# Side-chain swaps in a nanobody against a DprA winged helix domain

The target is the DprA winged helix domain-containing protein from Luteitalea sp.

Target sequence: MPLHPKLQTEEGRDTMKLSGKPMRARTVGAMRPEEDLIVRMKNEFLEMPGLKLTCRQAQRLFGLDSETCTRLLGRLVELRFLLKRPDGTYLLAQ

Starting nanobody, numbered sequentially along the chain: DVQLQASGGGSVQAGGSLRLSCVASQNIFSKNIVGWYRQVPGSQRERVALIIDGDTFYAGSVEGRFTISRDNAKNSIYLQMNNLKPEDSAVYYCRASGRNSYWGQGTQVTVSS

Structure prediction before any mutation:
């Protein structure tokens, strides 16, 4: 399912691009689709600590539409996991 | 149909260098996020290096040793790998990510101590 299968990985399984309901997550186990995406996004920044992304770049990297990407990046800033620079780039918070 | 062909892998002793190449059958690298990933059998595929809008990004384990580059005229991306270590041994995959995701078939890199 890596990056893909059920959720998105091969056919741009980053499901946000492929459906208006990227939330096809199994509810058993209490994990929401958005929380799964948040974890995946966090892992990408952690694996590449110098990564800096605009929202548009993040949309392309994660395969998300603009609305979803803006919302998820905003949540990561609210959680103090990311910070947003004045030039519109997002990067790991210290 | 877009095809990515990776090459340049091989066997080398620790401390050595290799240069990987990935050629696309169409002009897809100029407008997409492009990169190199690697996978050791039994592990998840990991990102090694990316180019996003002209900026380069590297996994911490390879920073300073690996350099990604792109030649749009040749529809190619490259990974120069210097000071190779046994833990760099893996199958290396090139990728172009945008509206669709395209992967190369992989090229084996083996670094012996």
């Amino acid at each position: 399912m890596p990056l893909h299968p059920k959720l998105q990985t091969e056919e741009g399984r980053d499901t946000m691009k492929l459906s208006g309901k990227p939330m096809r997550a199994r509810t058993v186990g209490a994990m929401r689709p958005e929380e799964d995406l948040i974890v995946r996004m966090k892992n990408e920044f952690l694996e590449m600590p110098g990564l800096k992304l605009t929202c548009r770049q993040a949309q392309r990297l994660f395969g998300l539409d603009s609305e979803t990407c803006t919302r998820l990046l905003g949540r990561l800033v609210e959680l103090r996991f990311l910070l947003k620079r004045p030039d519109g780039t997002y990067l790991l918070a210290q | 149909d877009v095809q990515l062909q990776a090459s340049g892998g091989g066997s080398v002793q620790a401390g050595g260098s290799l240069r990987l190449s990935c050629v696309a059958s169409q002009n897809i690298f100029s407008k997409n996020i492009v990169g190199w990933y690697r996978q050791v059998p039994g592990s998840q595929r990991e990102r090694v290096a990316l180019i996003i809008d002209g900026d380069t990004f590297y996994a911490g384990s390879v920073e300073g040793r690996f350099t990604i580059s792109r030649d749009n005229a040749k529809n190619s991306i490259y990974l120069q790998m210097n000071n190779l270590k046994p833990e760099d041994s893996a199958v290396y995959y090139c990728r172009a990510s945008g509206r669709n995701s395209y992967w190369g078939q992989g090229t084996q890199v083996t670094v012996s101590s």

All structures and binding outcomes here were predicted by computer, and none was measured.

## 1. I52F+F57M

With I52F+F57M in the binder's CDR2, computed binding went down sharply. In the starting design, I52 had rested against target Q57, and F57 against target G50, L51 and K52. The mutant could not be placed reliably on the target. Crowding at 52 or loss of the flat ring at 57 could have been responsible, but the swaps were not separated.

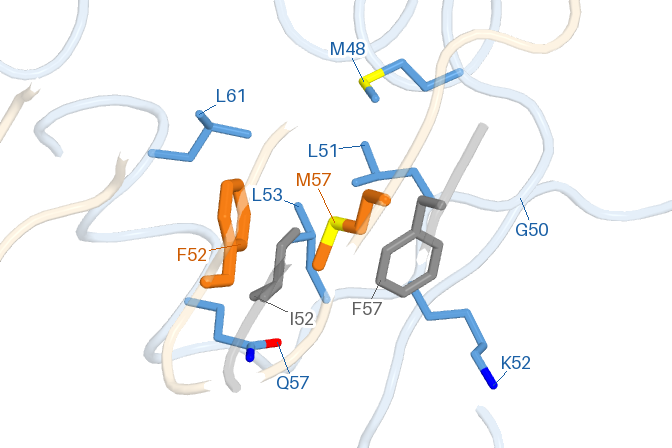
I52F+F57M near target G50, L51, K52 and Q57, with old side chains gray, new ones orange and target residues blue. Only one of the repeated predictions is pictured each time, with dashes for its possible hydrogen bonds; the discussion ignores those that don't recur across predictions.

## 2. N100G

Computed binding went up with N100G in CDR3. Neither asparagine nor glycine kept a steady hold on the target, though the binder's pose moved. Glycine permits backbone angles that other residues resist and may have eased the loop, but no direct contact explained the gain. This mutant became the best design so far.

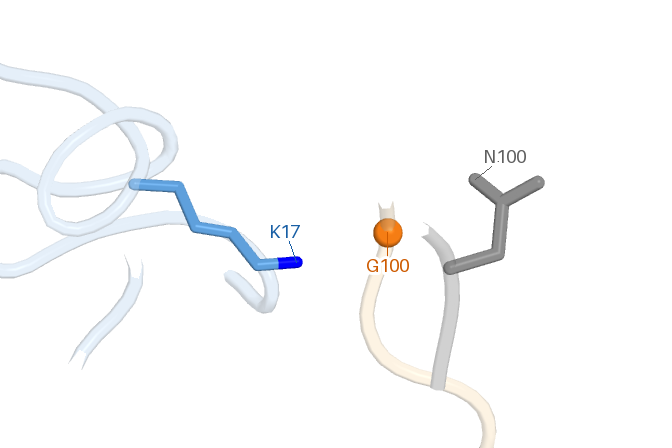
N100G with target K17.

## 3. G54D

The CDR2 swap G54D sent computed binding down, and it was dropped. Position 54 had no lasting target contact before or after, yet the binder settled differently. Aspartate may have strained a turn suited to glycine, or added unwelcome charge between the binder's D53 and D55.

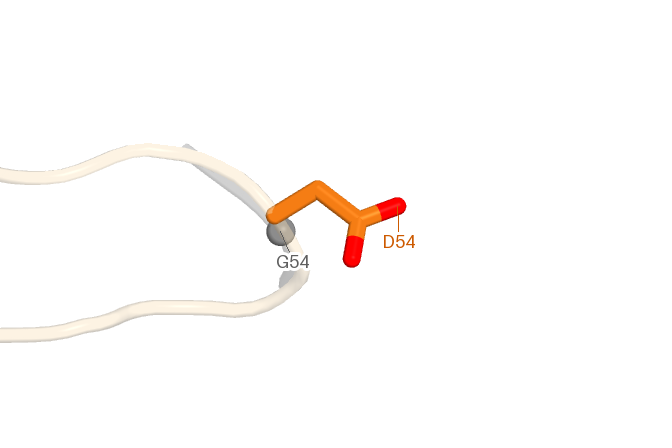
G54D, with no target residue near enough to draw.

## 4. I52Y+Y58W

Computed binding went far down for I52Y+Y58W, both in CDR2. I52 had lain against target Q57, while Y58 only grazed target E47, M48 and P49. With both enlarged, no dependable pose emerged. As in the first mutant, an aromatic ring at 52 accompanied the loss, suggesting limited room, although a second swap again shared the suspicion.

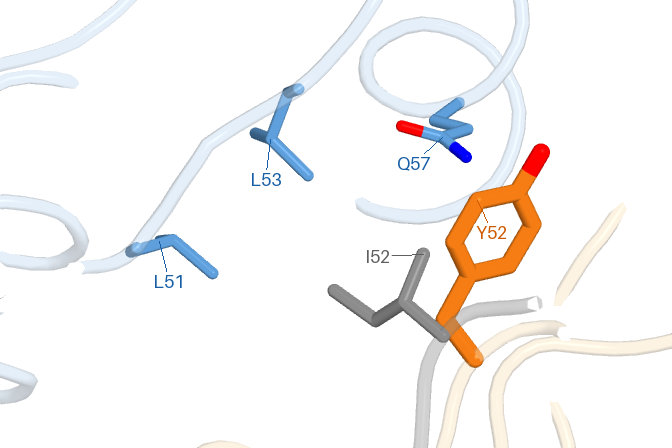
I52Y near target L51, L53 and Q57, with the mutant overlaid on the earlier pose.

## 5. I33L

I33L, in CDR1, brought computed binding down. Isoleucine had touched target Q57, R60 and L61, whereas leucine kept only R60. As the pose changed, the binder's R47 left target M48, and its E46 approached the like-charged target E47. The two side chains are equal in size but branch at different carbons, so shape probably mattered here. I33 was retained.

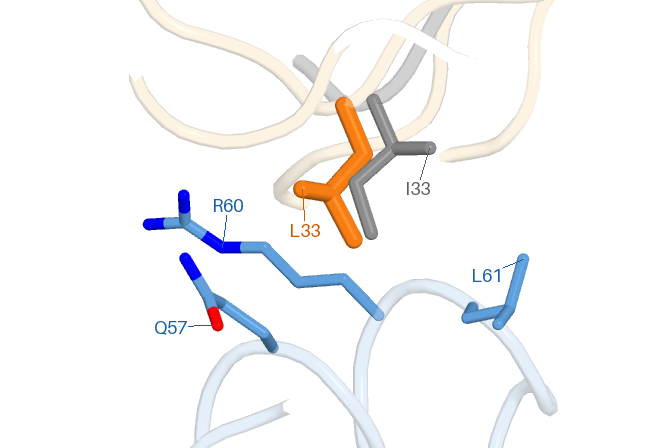
I33L beside target Q57, R60 and L61.

## 6. S101I

The CDR3 mutant S101I left computed binding essentially unchanged. Serine had brushed target Q8, and isoleucine found no regular partner. In the adjusted pose, the binder's F57 reached target M48 and its S97 hydrogen-bonded to the backbone of target R60. These additions brought no net benefit, and the swap was set aside.

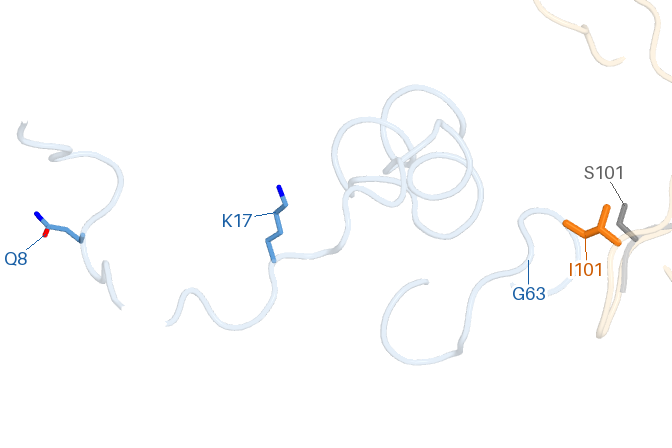
S101I with target Q8, K17 and G63.

## 7. R95Y

Computed binding held about level with R95Y in CDR3. A glancing contact from arginine to target L61 gave way to an equally light one from tyrosine to target R60. The binder moved, and its I33 lost contact with that R60. Position 95 seemed tolerant in this setting, but the best design so far kept arginine.

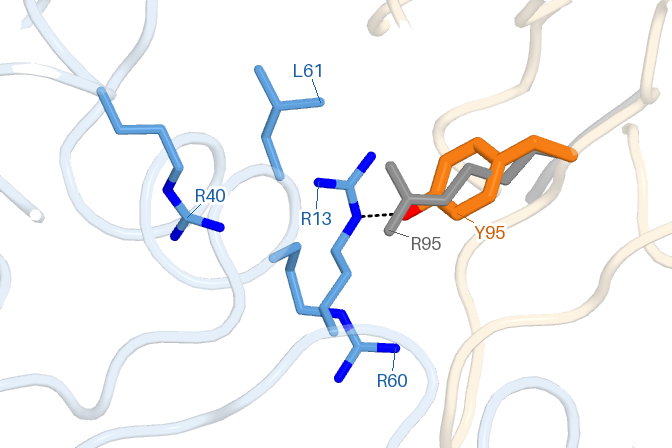
R95Y near target R60 and L61.

## 8. F57Y

After F57Y in CDR2, computed binding went up. The pose shifted, but tyrosine preserved the ring's contact with target G50 and L51 and added a hydrogen bond to target K52. A ring with a polar tip plausibly suited this loop, offering a flat face for packing and a hydroxyl for bonding. The swap joined N100G in the best design so far.

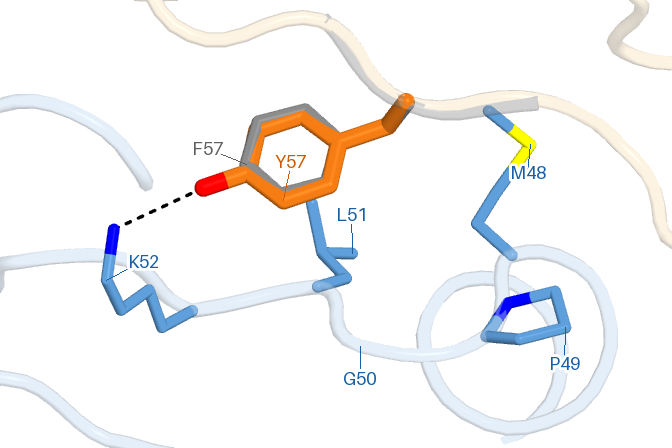
F57Y against the target loop from M48 to K52.

## 9. I52A

Computed binding went down steeply when CDR2 received I52A. Alanine scarcely reached target Q57, against which isoleucine had fitted, and in the altered pose the binder's I33 came away from target R60. This single swap showed that position 52 mattered in its own right, probably because its hydrophobic bulk helped seat the binder on the target helix. Isoleucine stayed.

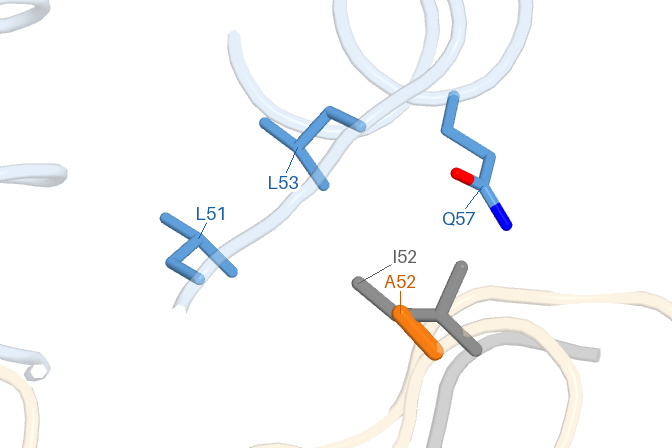
I52A near target L51, L53 and Q57.

## 10. R99S

R99S in CDR3 made no appreciable difference to computed binding and was not adopted. Neither residue engaged the target consistently. The hydrogen bond from the binder's S97 to the backbone of target R60 appeared, as it had with S101I, and again it was not enough to change the outcome.

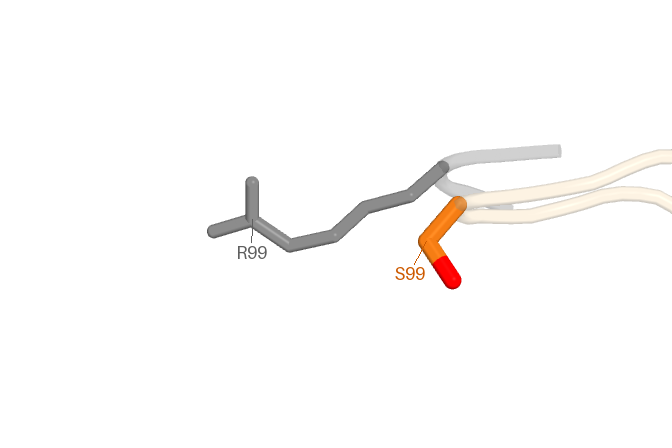
R99S, with no target residue within drawing distance.

## 11. K31R

With K31R in CDR1, computed binding stayed much the same. The backbone of K31 had hydrogen-bonded to target R60, while R31 made no persistent contact. The swap preserved the positive charge, and the lost bond apparently contributed little. Lysine remained in place.

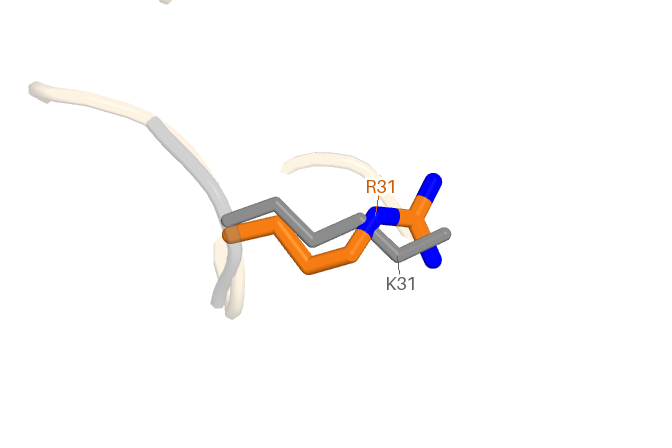
K31R, with no target residue close enough to show.

## 12. Y57D

Y57D in CDR2 drove computed binding far down. Tyrosine had covered target G50 and L51 and hydrogen-bonded to target K52, but the aspartate mutant had no convincing placement. A carboxylate might in principle pair with that lysine, yet it is short and offers no broad packing surface. The ring, shared by phenylalanine and tyrosine, was probably the main requirement, and Y57 was kept.

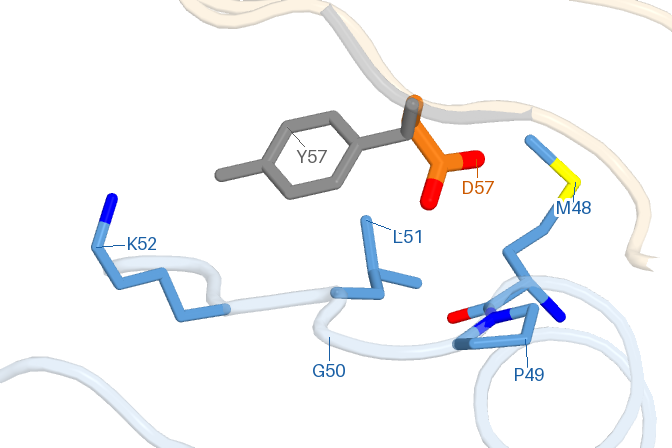
Y57D by target G50, L51 and K52, with the mutant superposed on the earlier pose.

## 13. D55W

For D55W, also in CDR2, computed binding went down by a wide margin. Aspartate had formed a salt bridge with target K52. Tryptophan, bulky and uncharged, found no stable contact, and the binder's Y57 also lost its hydrogen bond to that lysine. D55 may have both attracted K52 and held it in position, and it was retained.

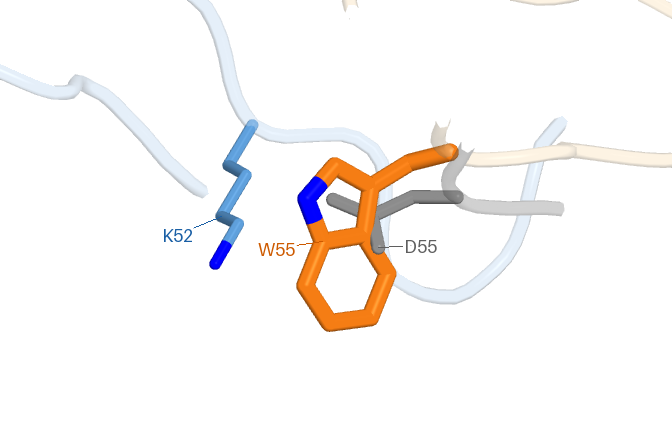
D55W with target K52.

## 14. R99S+S101I

The CDR3 pair R99S+S101I took computed binding up. Position 99 still had no steady partner, and position 101 traded a faint contact with target E10 for one with target Q8. The binder's S97 bonded to the backbone of target R60, while its Y57 gained packing against target M48 and gave up the hydrogen bond to target K52.

Each swap had been neutral alone, although S101I was tested before F57Y was present. The benefit therefore seemed to depend on the combination, and the S97 bond, seen in both single mutants, could not explain it by itself. Both swaps entered the best design so far.

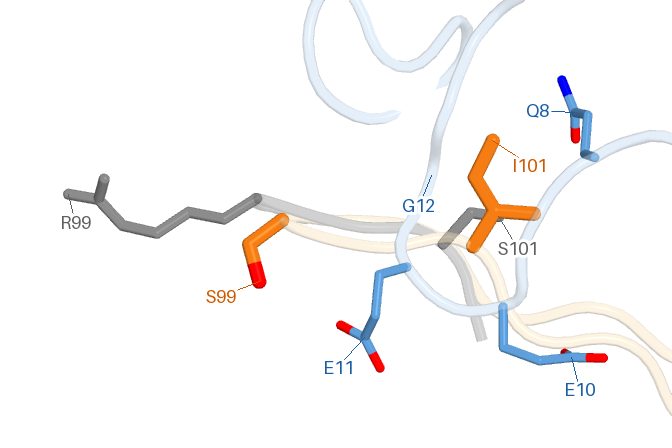
R99S+S101I near target Q8, E10, E11 and G12.

## 15. N32D+D55N

Computed binding went down with N32D+D55N, in CDR1 and CDR2 respectively. Position 32 only skimmed target R60 in either form, while asparagine at 55 lost the salt bridge to target K52. The binder's D53 also lost its salt bridge to target R60, and its Y57 left target M48. The result fitted a need for negative charge at 55, though N32D may have contributed. Neither swap was kept.

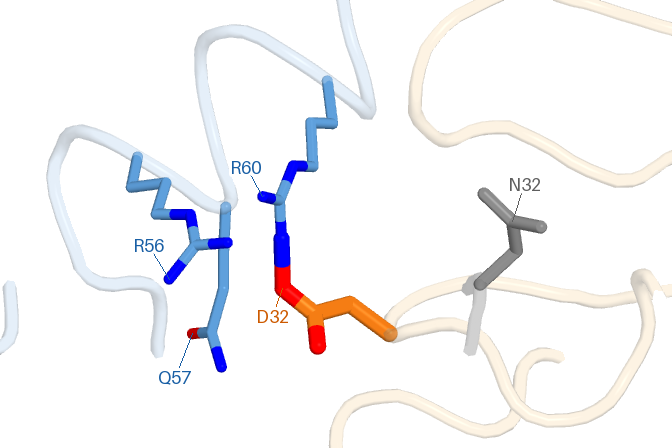
N32D near target R56, Q57 and R60, with the old binder laid onto the new pose.

## 16. Y102N

Under Y102N in CDR3, computed binding went down. Neither residue held on to the target, but the binder repositioned. Its R47 gained contact with target L61, while its R95 and S97 lost their hydrogen bonds to the backbone of target L61 and R60, respectively. Tyrosine may have braced the loop that presented those residues, and it stayed.

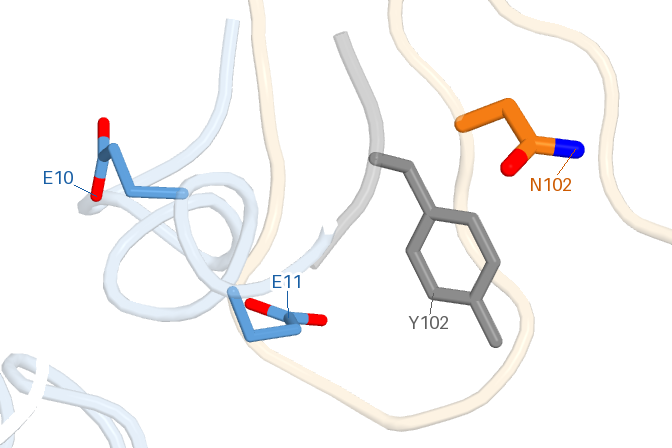
Y102N with target E10 and E11.

## 17. I33R

The CDR1 swap I33R pushed computed binding down heavily. Isoleucine had nestled against target R60 and L61, whereas the arginine mutant yielded no trustworthy pose. A long, positive side chain was probably ill suited to a spot between another arginine and a leucine. As with I33L, the compact, branched shape of isoleucine appeared hard to replace, and the swap was discarded.

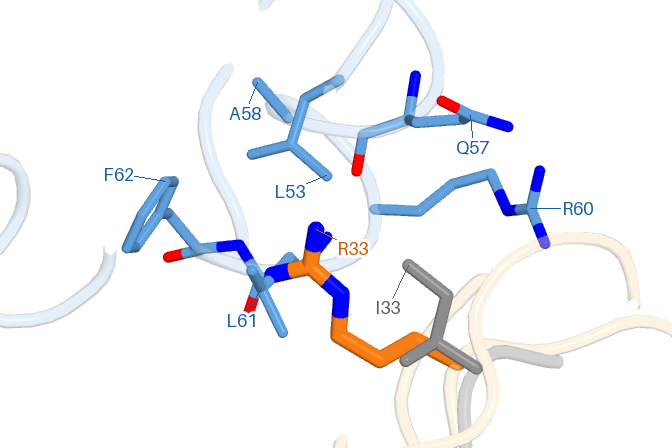
I33R near target Q57, R60, L61 and F62, with the mutant placed on the earlier pose.

## The final design and what the target favors

The best design overall was mutant 14, carrying F57Y+R99S+N100G+S101I. Its computed binding was far above that of the starting nanobody, and its interface was predicted with confidence.

Final sequence: DVQLQASGGGSVQAGGSLRLSCVASQNIFSKNIVGWYRQVPGSQRERVALIIDGDTYYAGSVEGRFTISRDNAKNSIYLQMNNLKPEDSAVYYCRASGSGIYWGQGTQVTVSS

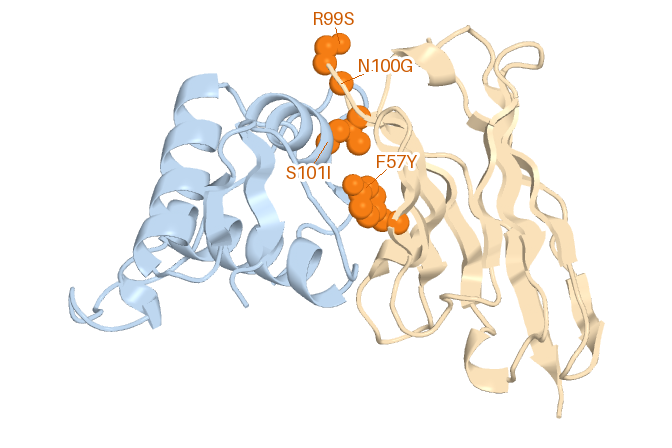
The whole final complex, with the target pale blue, the binder pale orange and side chains that differ from the start as orange spheres.

The predictions favored isoleucine at binder position 33, against target R60 and L61, and at 52, against target Q57. They favored an aromatic ring at binder position 57, preferably tyrosine, over target M48, G50 and L51, and aspartate at 55 to pair with target K52.

Other binder residues completed the modelled interface. R47 formed a salt bridge with target E44 and packed against target M48, L50 lay on target M48 and L61, D53 engaged target Q57 and R60, and W103 rested on target P5. None of these was swapped, so their importance was untested. In CDR3, R95 and S97 bonded to the target backbone, and the predictions preferred S99, G100, I101 and Y102, probably for their effect on loop shape.

The predictions argued against leucine or arginine at binder position 33, alanine at 52, aspartate at 54 or 57, and asparagine at 102. Removing the charge at 55 also fared poorly, as did aromatic rings at 52, though the latter were tested only alongside other swaps.